# Interface substitutions in a minibinder against a Holliday junction resolvase

The binder covers one face of a helix in the Kairosalinivirus Holliday junction resolvase, together with the neighbouring strands and loops. This surface combines small and hydrophobic side chains with basic residues and exposed backbone. The binder is a helical protein of 91 residues.

Target sequence: MIDPPYRILSVDPGTSTGAVVVCTRLSDSLSLTESTEVSPNRGQSSVSAFMAPVASAAERLEAAPWRRAVVEFPSGVHMGRGNTATMLKVSRVAAEVATRIQREFDIDARFFDANDLRKRGVGHVIPNDERPRLFERVFGNDPDDYSDHEIDAALFVAKTEGIL

Starting binder sequence: QEEEEEDSKEIEEFRKFTIKLNNIIKKRARKAGGDGDFNEEDIFEFLDNLSPKELIKIAKDLMKEFDDENDFLYDFLKELLKEVIEEEEKQ

Structure prediction before any mutation:
């Protein structure tokens, strides 16, 4: 009666900081099974910094099968004034990370934009100050133990899985 | 025959986006007197130094590659153009 569990890889890309998380879906619940805040080292490209935790997660033995990778694409609605160069930079990182996820690990990579996280309720716009409470509600984890990027990446999974 | 790697249509469009963006950046950097290979830091520095007018032109050039079928990348670039135009109008 219960469907077998599956994993979802989620990437919140950035040029200075971001996140890679792994969520496990079982029936109607999500759990956060891995979480990494990504900050490139000096001289390290952003793409390389994101691919390190991706490779670690993809190499785990005896884990549930991958359903997909979701990679957040930047949206002007969130970026505000003067951020166009940043949108292009982040979009390039996102596209390269997604491409490498699919080609190197054979995980189906897809893109969603940040607007889906801002829609009302299960389908409405969620203010930034409500995200920690939603994260705790969905995953059961203490939001104080995670960066904003890790929370955003996890909530992106909840949204794309239709839980939010 | 060798079995080709299975890429979704979406991933192939993002590969085209990356290739086109890199080529536009390289071409414009050469007109400004640069040469050689471009790493990520070079690309980021180049983008940080562009005026809104130059960013509009890059976005329009990118949209030419993705304006059929009204896909996700076309909508992203359209949103990008709106933001850059608003920035320029406030200057």
């Amino acid at each position: 009666m219960i469907d077998p569990p599956y994993r979802i890889l989620s990437v919140d890309p950035g040029t200075s900081t971001g996140a890679v998380v792994v969520c496990t879906r079982l029936s109607d619940s999500l759990s956060l099974t891995e979480s990494t805040e990504v900050s490139p080292n000096r001289g390290q490209s952003s793409v390389s910094a994101f691919m390190a935790p991706v490779a670690s997660a993809a190499e785990r033995l005896e884990a549930a099968p991958w359903r997909r990778a979701v990679v957040e694409f930047p949206s002007g609605v969130h970026m505000g004034r003067g951020n166009t160069a940043t949108m292009l930079k982040v979009s390039r990182v996102a596209a390269e990370v997604a491409t490498r996820i699919q080609r190197e690990f054979d995980i189906d990579a897809r893109f969603f934009d940040a607007n889906d996280l801002r829609k009302r309720g299960v389908g409405h716009v969620i203010p930034n100050d409500e995200r920690p409470r939603l994260f705790e509600r969905v995953f059961g984890n203490d939001p104080d133990d995670y960066s904003d990027h890790e929370i955003d990446a996890a909530l992106f999974v909840a949204k794309t899985e239709g839980i939010l | 025959q060798e079995e080709e790697e299975e890429d979704s249509k979406e991933i192939e469009e993002f590969r085209k986006f990356t290739i086109k963006l890199n080529n536009i950046i390289k071409k414009r950097a050469r007109k400004a007197g640069g040469d050689g290979d471009f790493n990520e830091e070079d690309i980021f520095e180049f983008l940080d130094n562009l005026s809104p007018k130059e960013l509009i032109k890059i976005a329009k050039d990118l949209m030419k590659e993705f304006d059929d079928e009204n896909d996700f990348l076309y909508d992203f670039l359209k949103e990008l153009l709106k933001e850059v135009i608003e920035e320029e109008e406030k200057q």

All structures and binding changes described here are computed predictions, not laboratory measurements. Each mutant is made from the running best, initially the starting design, and compared with it. Substitutions are always in the binder.

## Helix ends and flanking loops

Once Leu21 to Ile and Glu40 to Ser are made, the predicted interaction with the target is severely undermined. In the running best, Leu21 rests against target Arg92, while Glu40 lies against target Ser45 and hydrogen bonds to the side chain and backbone of target Ser46. The mutant has no reliable modelled position. Serine may be too short to keep those bonds, although the branched isoleucine could also contribute.

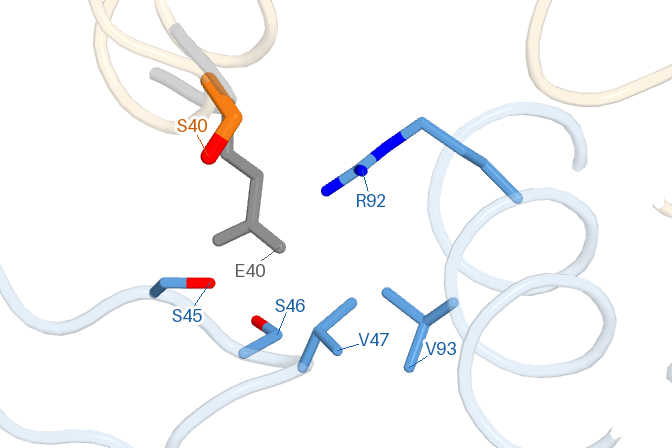
Glu40 to Ser beside target Ser45, Ser46 and Val47, with the old side chain gray, the new one orange and target residues blue. Each close-up shows one of several predicted models, with close polar atoms joined by dashes; the text goes by what most predictions agree on, which may be fewer bonds.

In the calculations, Phe72 to Leu with Glu87 to Asp appears to be neutral. Phe72 contacts target Phe73, Phe111, Phe112 and Asp113, whereas leucine meets target Phe111 and Asp116. Glu87 hydrogen bonds to target Thr84 and the backbone of target Gly82 and Asn83, but the shorter aspartate only grazes target Met79 and Gly80. A new hydrogen bond from binder Glu40 to the target Val47 backbone may offset these losses. Neither substitution is kept.

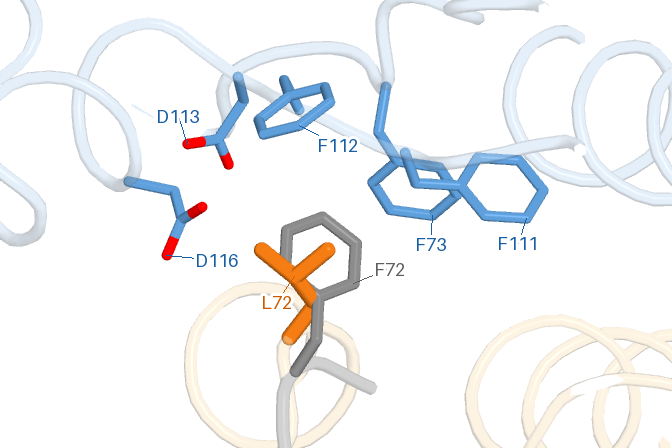
Phe72 to Leu with target Phe73, Phe111, Asp113 and Asp116.

Per the model, binding after Ile11 to Leu, Glu40 to Pro and Glu87 to Asp moves downward relative to the running best. Ile11 originally fits against target Ala98, Gln102 and Ala109, and the new contacts are uncertain. Because Asp87 is tolerated in the preceding mutant, suspicion falls on the reshaped side chain at 11 or on proline, which cannot reproduce the hydrogen bonds of Glu40.

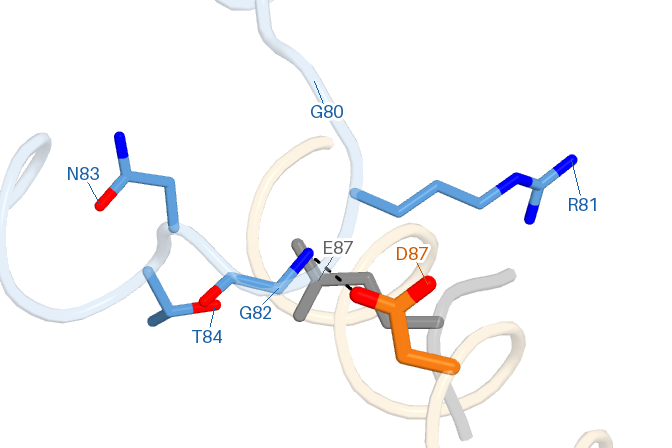
Glu87 to Asp beside target residues Gly80 through Thr84.

Once Phe17 to Met and Glu87 to Arg are introduced, the modelled interaction is greatly weakened. The mutant, which cannot be placed with confidence, gives up an aromatic ring against target Ser91 and Ala95. It also reverses a charge near target Asn83 and Thr84, at the start of a helix, where backbone amides generally favor an acid. Either change could be responsible.

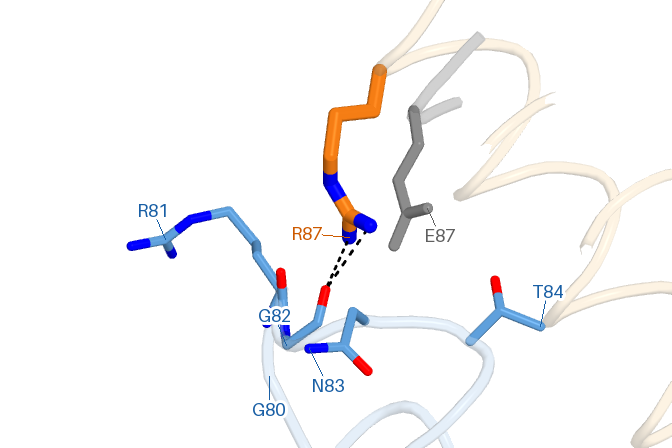
Glu87 to Arg with target Arg81, Gly82, Asn83 and Thr84.

By prediction, Ser8 to Tyr with Glu40 to Gln appears to compromise binding. Ser8 only brushes target Gln102, and no dependable contacts emerge for the mutant. Glutamine keeps the length of Glu40 but lacks its charge, which may matter at the helix beginning at target Ser46. An effect of the bulky tyrosine cannot be excluded.

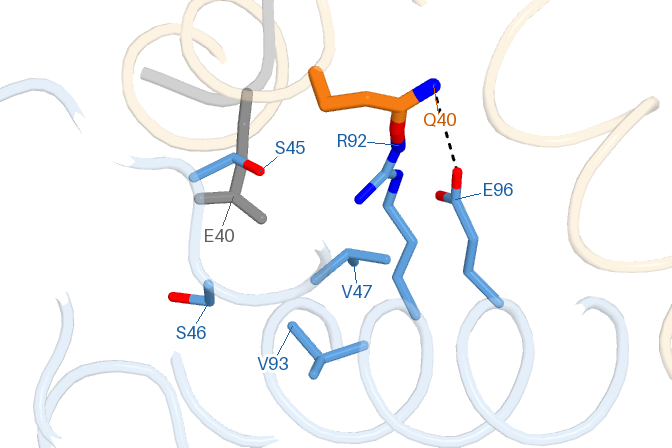
Glu40 to Gln near target Ser45, Ser46 and Val47.

## The central target helix and its margins

Modelled binding after Glu5 to Arg, Asn22 to Leu and Val84 to Tyr moves sharply downward. Glu5 has no stable partner, but Asn22 hydrogen bonds to target Arg92 and Val84 sits against target Thr84. The mutant's arrangement is unresolved. Plausibly, leucine forfeits the hydrogen bond and tyrosine crowds a closely packed spot.

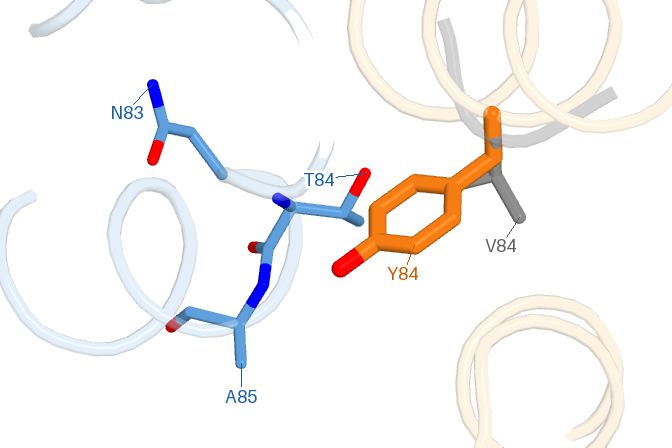
Val84 to Tyr, laid onto the running best's pose, with target Asn83, Thr84 and Ala85.

Once Asn22 to Gln and Glu40 to His are made, the computed interaction is strongly undermined. Both disturb hydrogen-bonding positions, facing target Arg92 and Ser46 respectively, and no trustworthy complex results. Glutamine may be too long, while histidine lacks the carboxylate, but their effects cannot be separated.

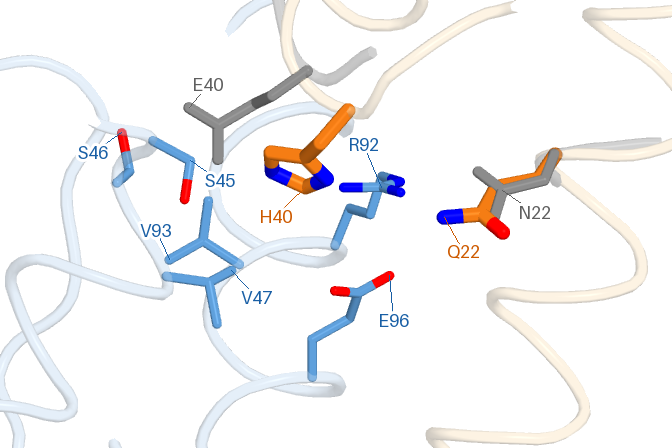
Glu40 to His and Asn22 to Gln, overlaid on the running best's pose, with target Ser46, Arg92 and Glu96.

In the calculations, combining Glu10 to Lys, Glu40 to Tyr and Phe72 to Tyr appears to compromise binding severely. Glu10 originally skims target Arg110 and Phe111, so lysine could bring like charges together. The mutant also loses the acid at 40 and adds a hydroxyl near the target's aromatic patch. Without a reliable pose, these explanations remain tentative.

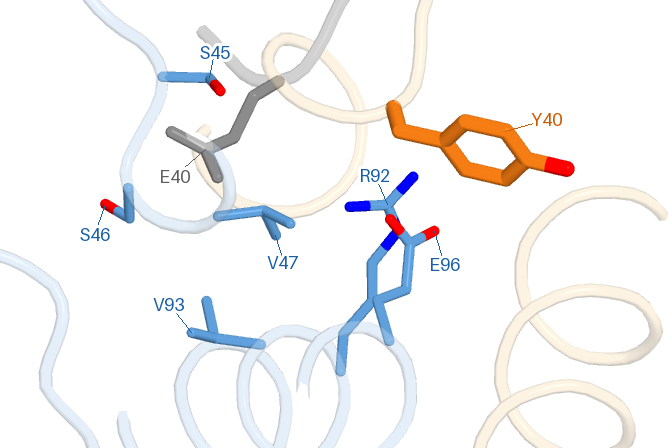
Glu40 to Tyr, superimposed on the running best's pose, near target Ser45, Ser46 and Val47.

Per the model, binding after Arg15 to Ala, Ile24 to Phe and Glu83 to Asp moves neither up nor down appreciably. Alanine removes a positive charge near target Arg103 but gives up most of the packing against target Thr99. Position 24 makes no lasting target contact in either form, and position 83 exchanges target Gly76 for Met79. Binder Glu79 and Glu87 lose hydrogen bonds to the target backbone, perhaps cancelling any relief of repulsion. The mutant is not retained.

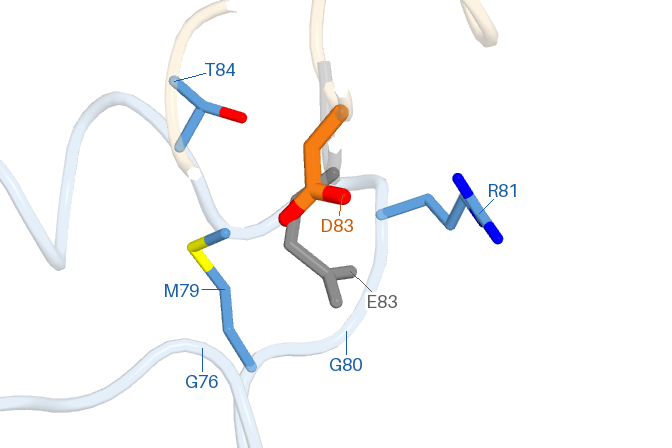
Glu83 to Asp with target Gly76, Met79 and Thr84.

Once Glu10 to Gln and Leu62 to Phe are in place, the predicted interaction is much weaker. The original contacts explain little, since Glu10 is peripheral and Leu62 scarcely reaches target Leu88, and the mutant's own are undetermined. The larger phenylalanine might disturb the binder's internal packing.

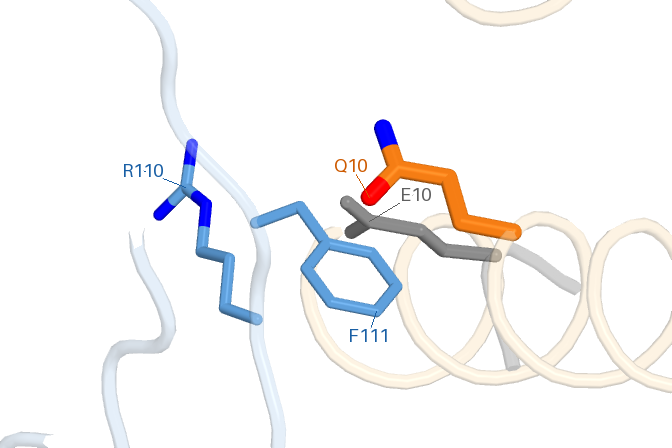
Glu10 to Gln beside target Arg110 and Phe111.

By prediction, Phe44 to His with Asp48 to Tyr appears to impair binding. Phe44 lies against target Thr15 and Lys89, and Asp48 forms a salt bridge with the same lysine. The mutant's placement is uncertain, but it probably sacrifices hydrophobic cover for the lysine as well as charge pairing. The starting design remains the running best.

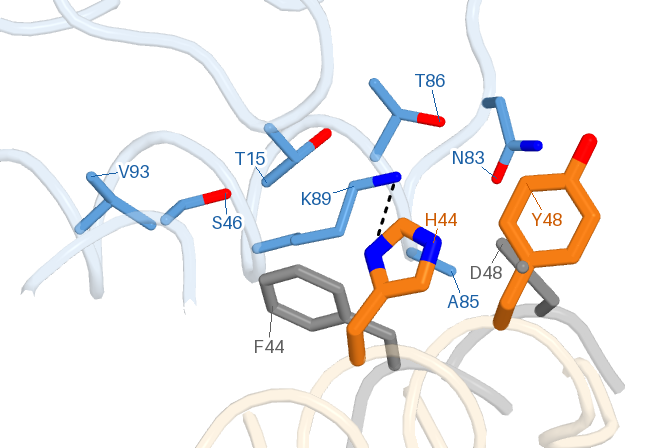
Phe44 to His and Asp48 to Tyr with target Thr15, Lys89 and Val93.

## The aromatic patch and neighbouring charges

Modelled binding after Phe14 to Ala and Asn49 to Ser moves sharply upward. Phe14 presses against target Phe73, Ala95 and Phe111, and alanine keeps the latter two. Neither residue at 49 holds a steady target contact, and binder Glu79, Glu83 and Glu87 lose some loop contacts, so added contacts do not explain the gain. The smaller side chain may seat the binder's first helix more comfortably, although it is not tested alone. This mutant becomes the running best.

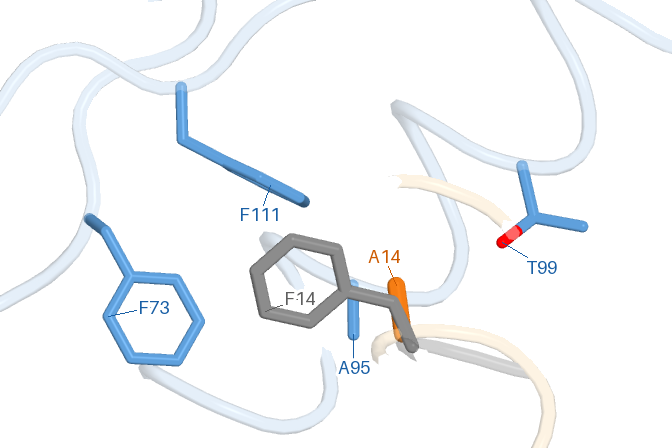
Phe14 to Ala among target Phe73, Ala95, Thr99 and Phe111.

Once Asn22 to Asp and Glu41 to Asn are made, the predicted interaction is strengthened. The hydrogen bond from position 22 to target Arg92 becomes a salt bridge, and binder Thr18 gains contact with that arginine. Position 41 has no consistent partner before or after. Aspartate adds a complementary charge without adding length, which may explain the contrast with the leucine and glutamine mutants at 22. Both substitutions are carried forward.

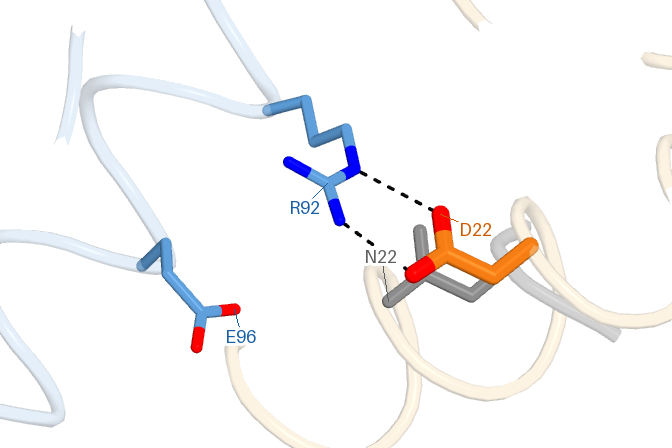
Asn22 to Asp with target Arg92 and Glu96.

In the calculations, Arg15 to Ala with Leu47 to Ile appears to boost binding. Isoleucine keeps leucine's contacts with target Leu88 and Lys89 and adds target Ala85, while binder Phe44 now reaches target Val93. Alanine again removes the charge near target Arg103. Since it also occurs in a neutral mutant, the benefit may come from isoleucine or depend on the accompanying changes. Both substitutions are kept.

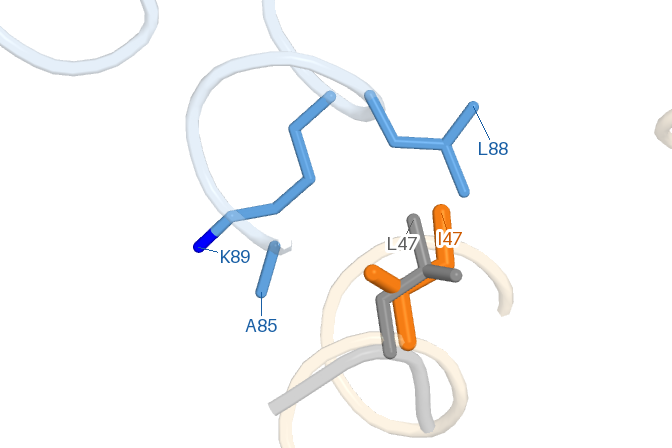
Leu47 to Ile beside target Ala85, Leu88 and Lys89.

Per the model, binding after Ala29 to Met, Glu79 to Lys and Val84 to Ala moves upward. Glu79 lies against target Ser75 and hydrogen bonds to the target Gly76 backbone, whereas lysine forms a salt bridge with target Asp113. Ala84 retains contact with target Thr84 and adds a backbone hydrogen bond, suggesting a closer approach that would also account for the tyrosine result. Position 29 does not steadily engage the target in either form. All three are kept, with their separate contributions unresolved.

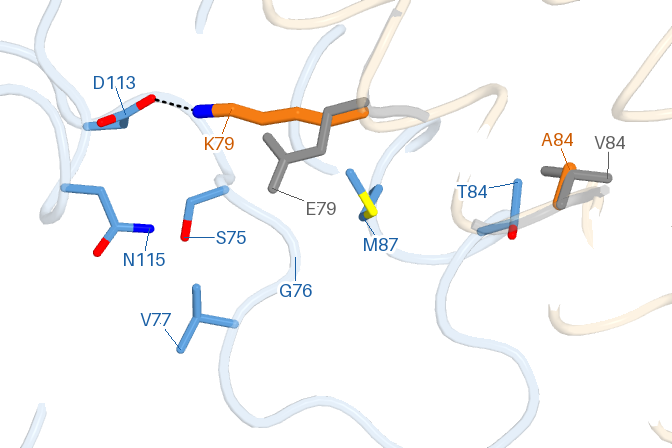
Glu79 to Lys and Val84 to Ala with target Ser75, Gly76, Thr84 and Asp113.

## The whole interface

The best design overall is predicted to bind far better than the start. It carries Phe14 to Ala, Arg15 to Ala, Asn22 to Asp, Ala29 to Met, Glu41 to Asn, Leu47 to Ile, Asn49 to Ser, Glu79 to Lys and Val84 to Ala.

Final binder sequence: QEEEEEDSKEIEEAAKFTIKLDNIIKKRMRKAGGDGDFNENDIFEFIDSLSPKELIKIAKDLMKEFDDENDFLYDFLKKLLKEAIEEEEKQ

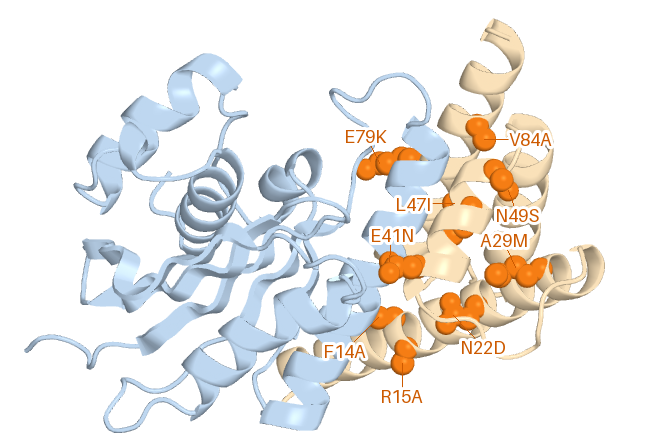
The final complex, with the target pale blue, the binder pale orange and side chains that differ from the start as orange spheres.

The predictions favor hydrophobic cover of the central target helix and adjoining strands, supplied by binder Ile11, Phe17, Leu21, Phe44, Ile47, Phe72, Phe76 and Leu80, with small residues at binder positions 14, 15 and 84. Around this core they favor complementary charges: binder Asp22, Asp48 and Lys79 pair with target Arg92, Lys89 and Asp113, respectively. Binder Glu40 and Glu87 bond to backbone at the starts of target helices. Aspartate can be tolerated at 87, but every mutant lacking Glu40 fares worse.

Because all substitutions are made in combination, these preferences are inferences. On that basis, the predictions disfavor replacing binder Glu40, placing bulky rings at binder positions 14 or 84, putting positive charge at 10 or 87, and removing the partners of target Lys89 and Arg92.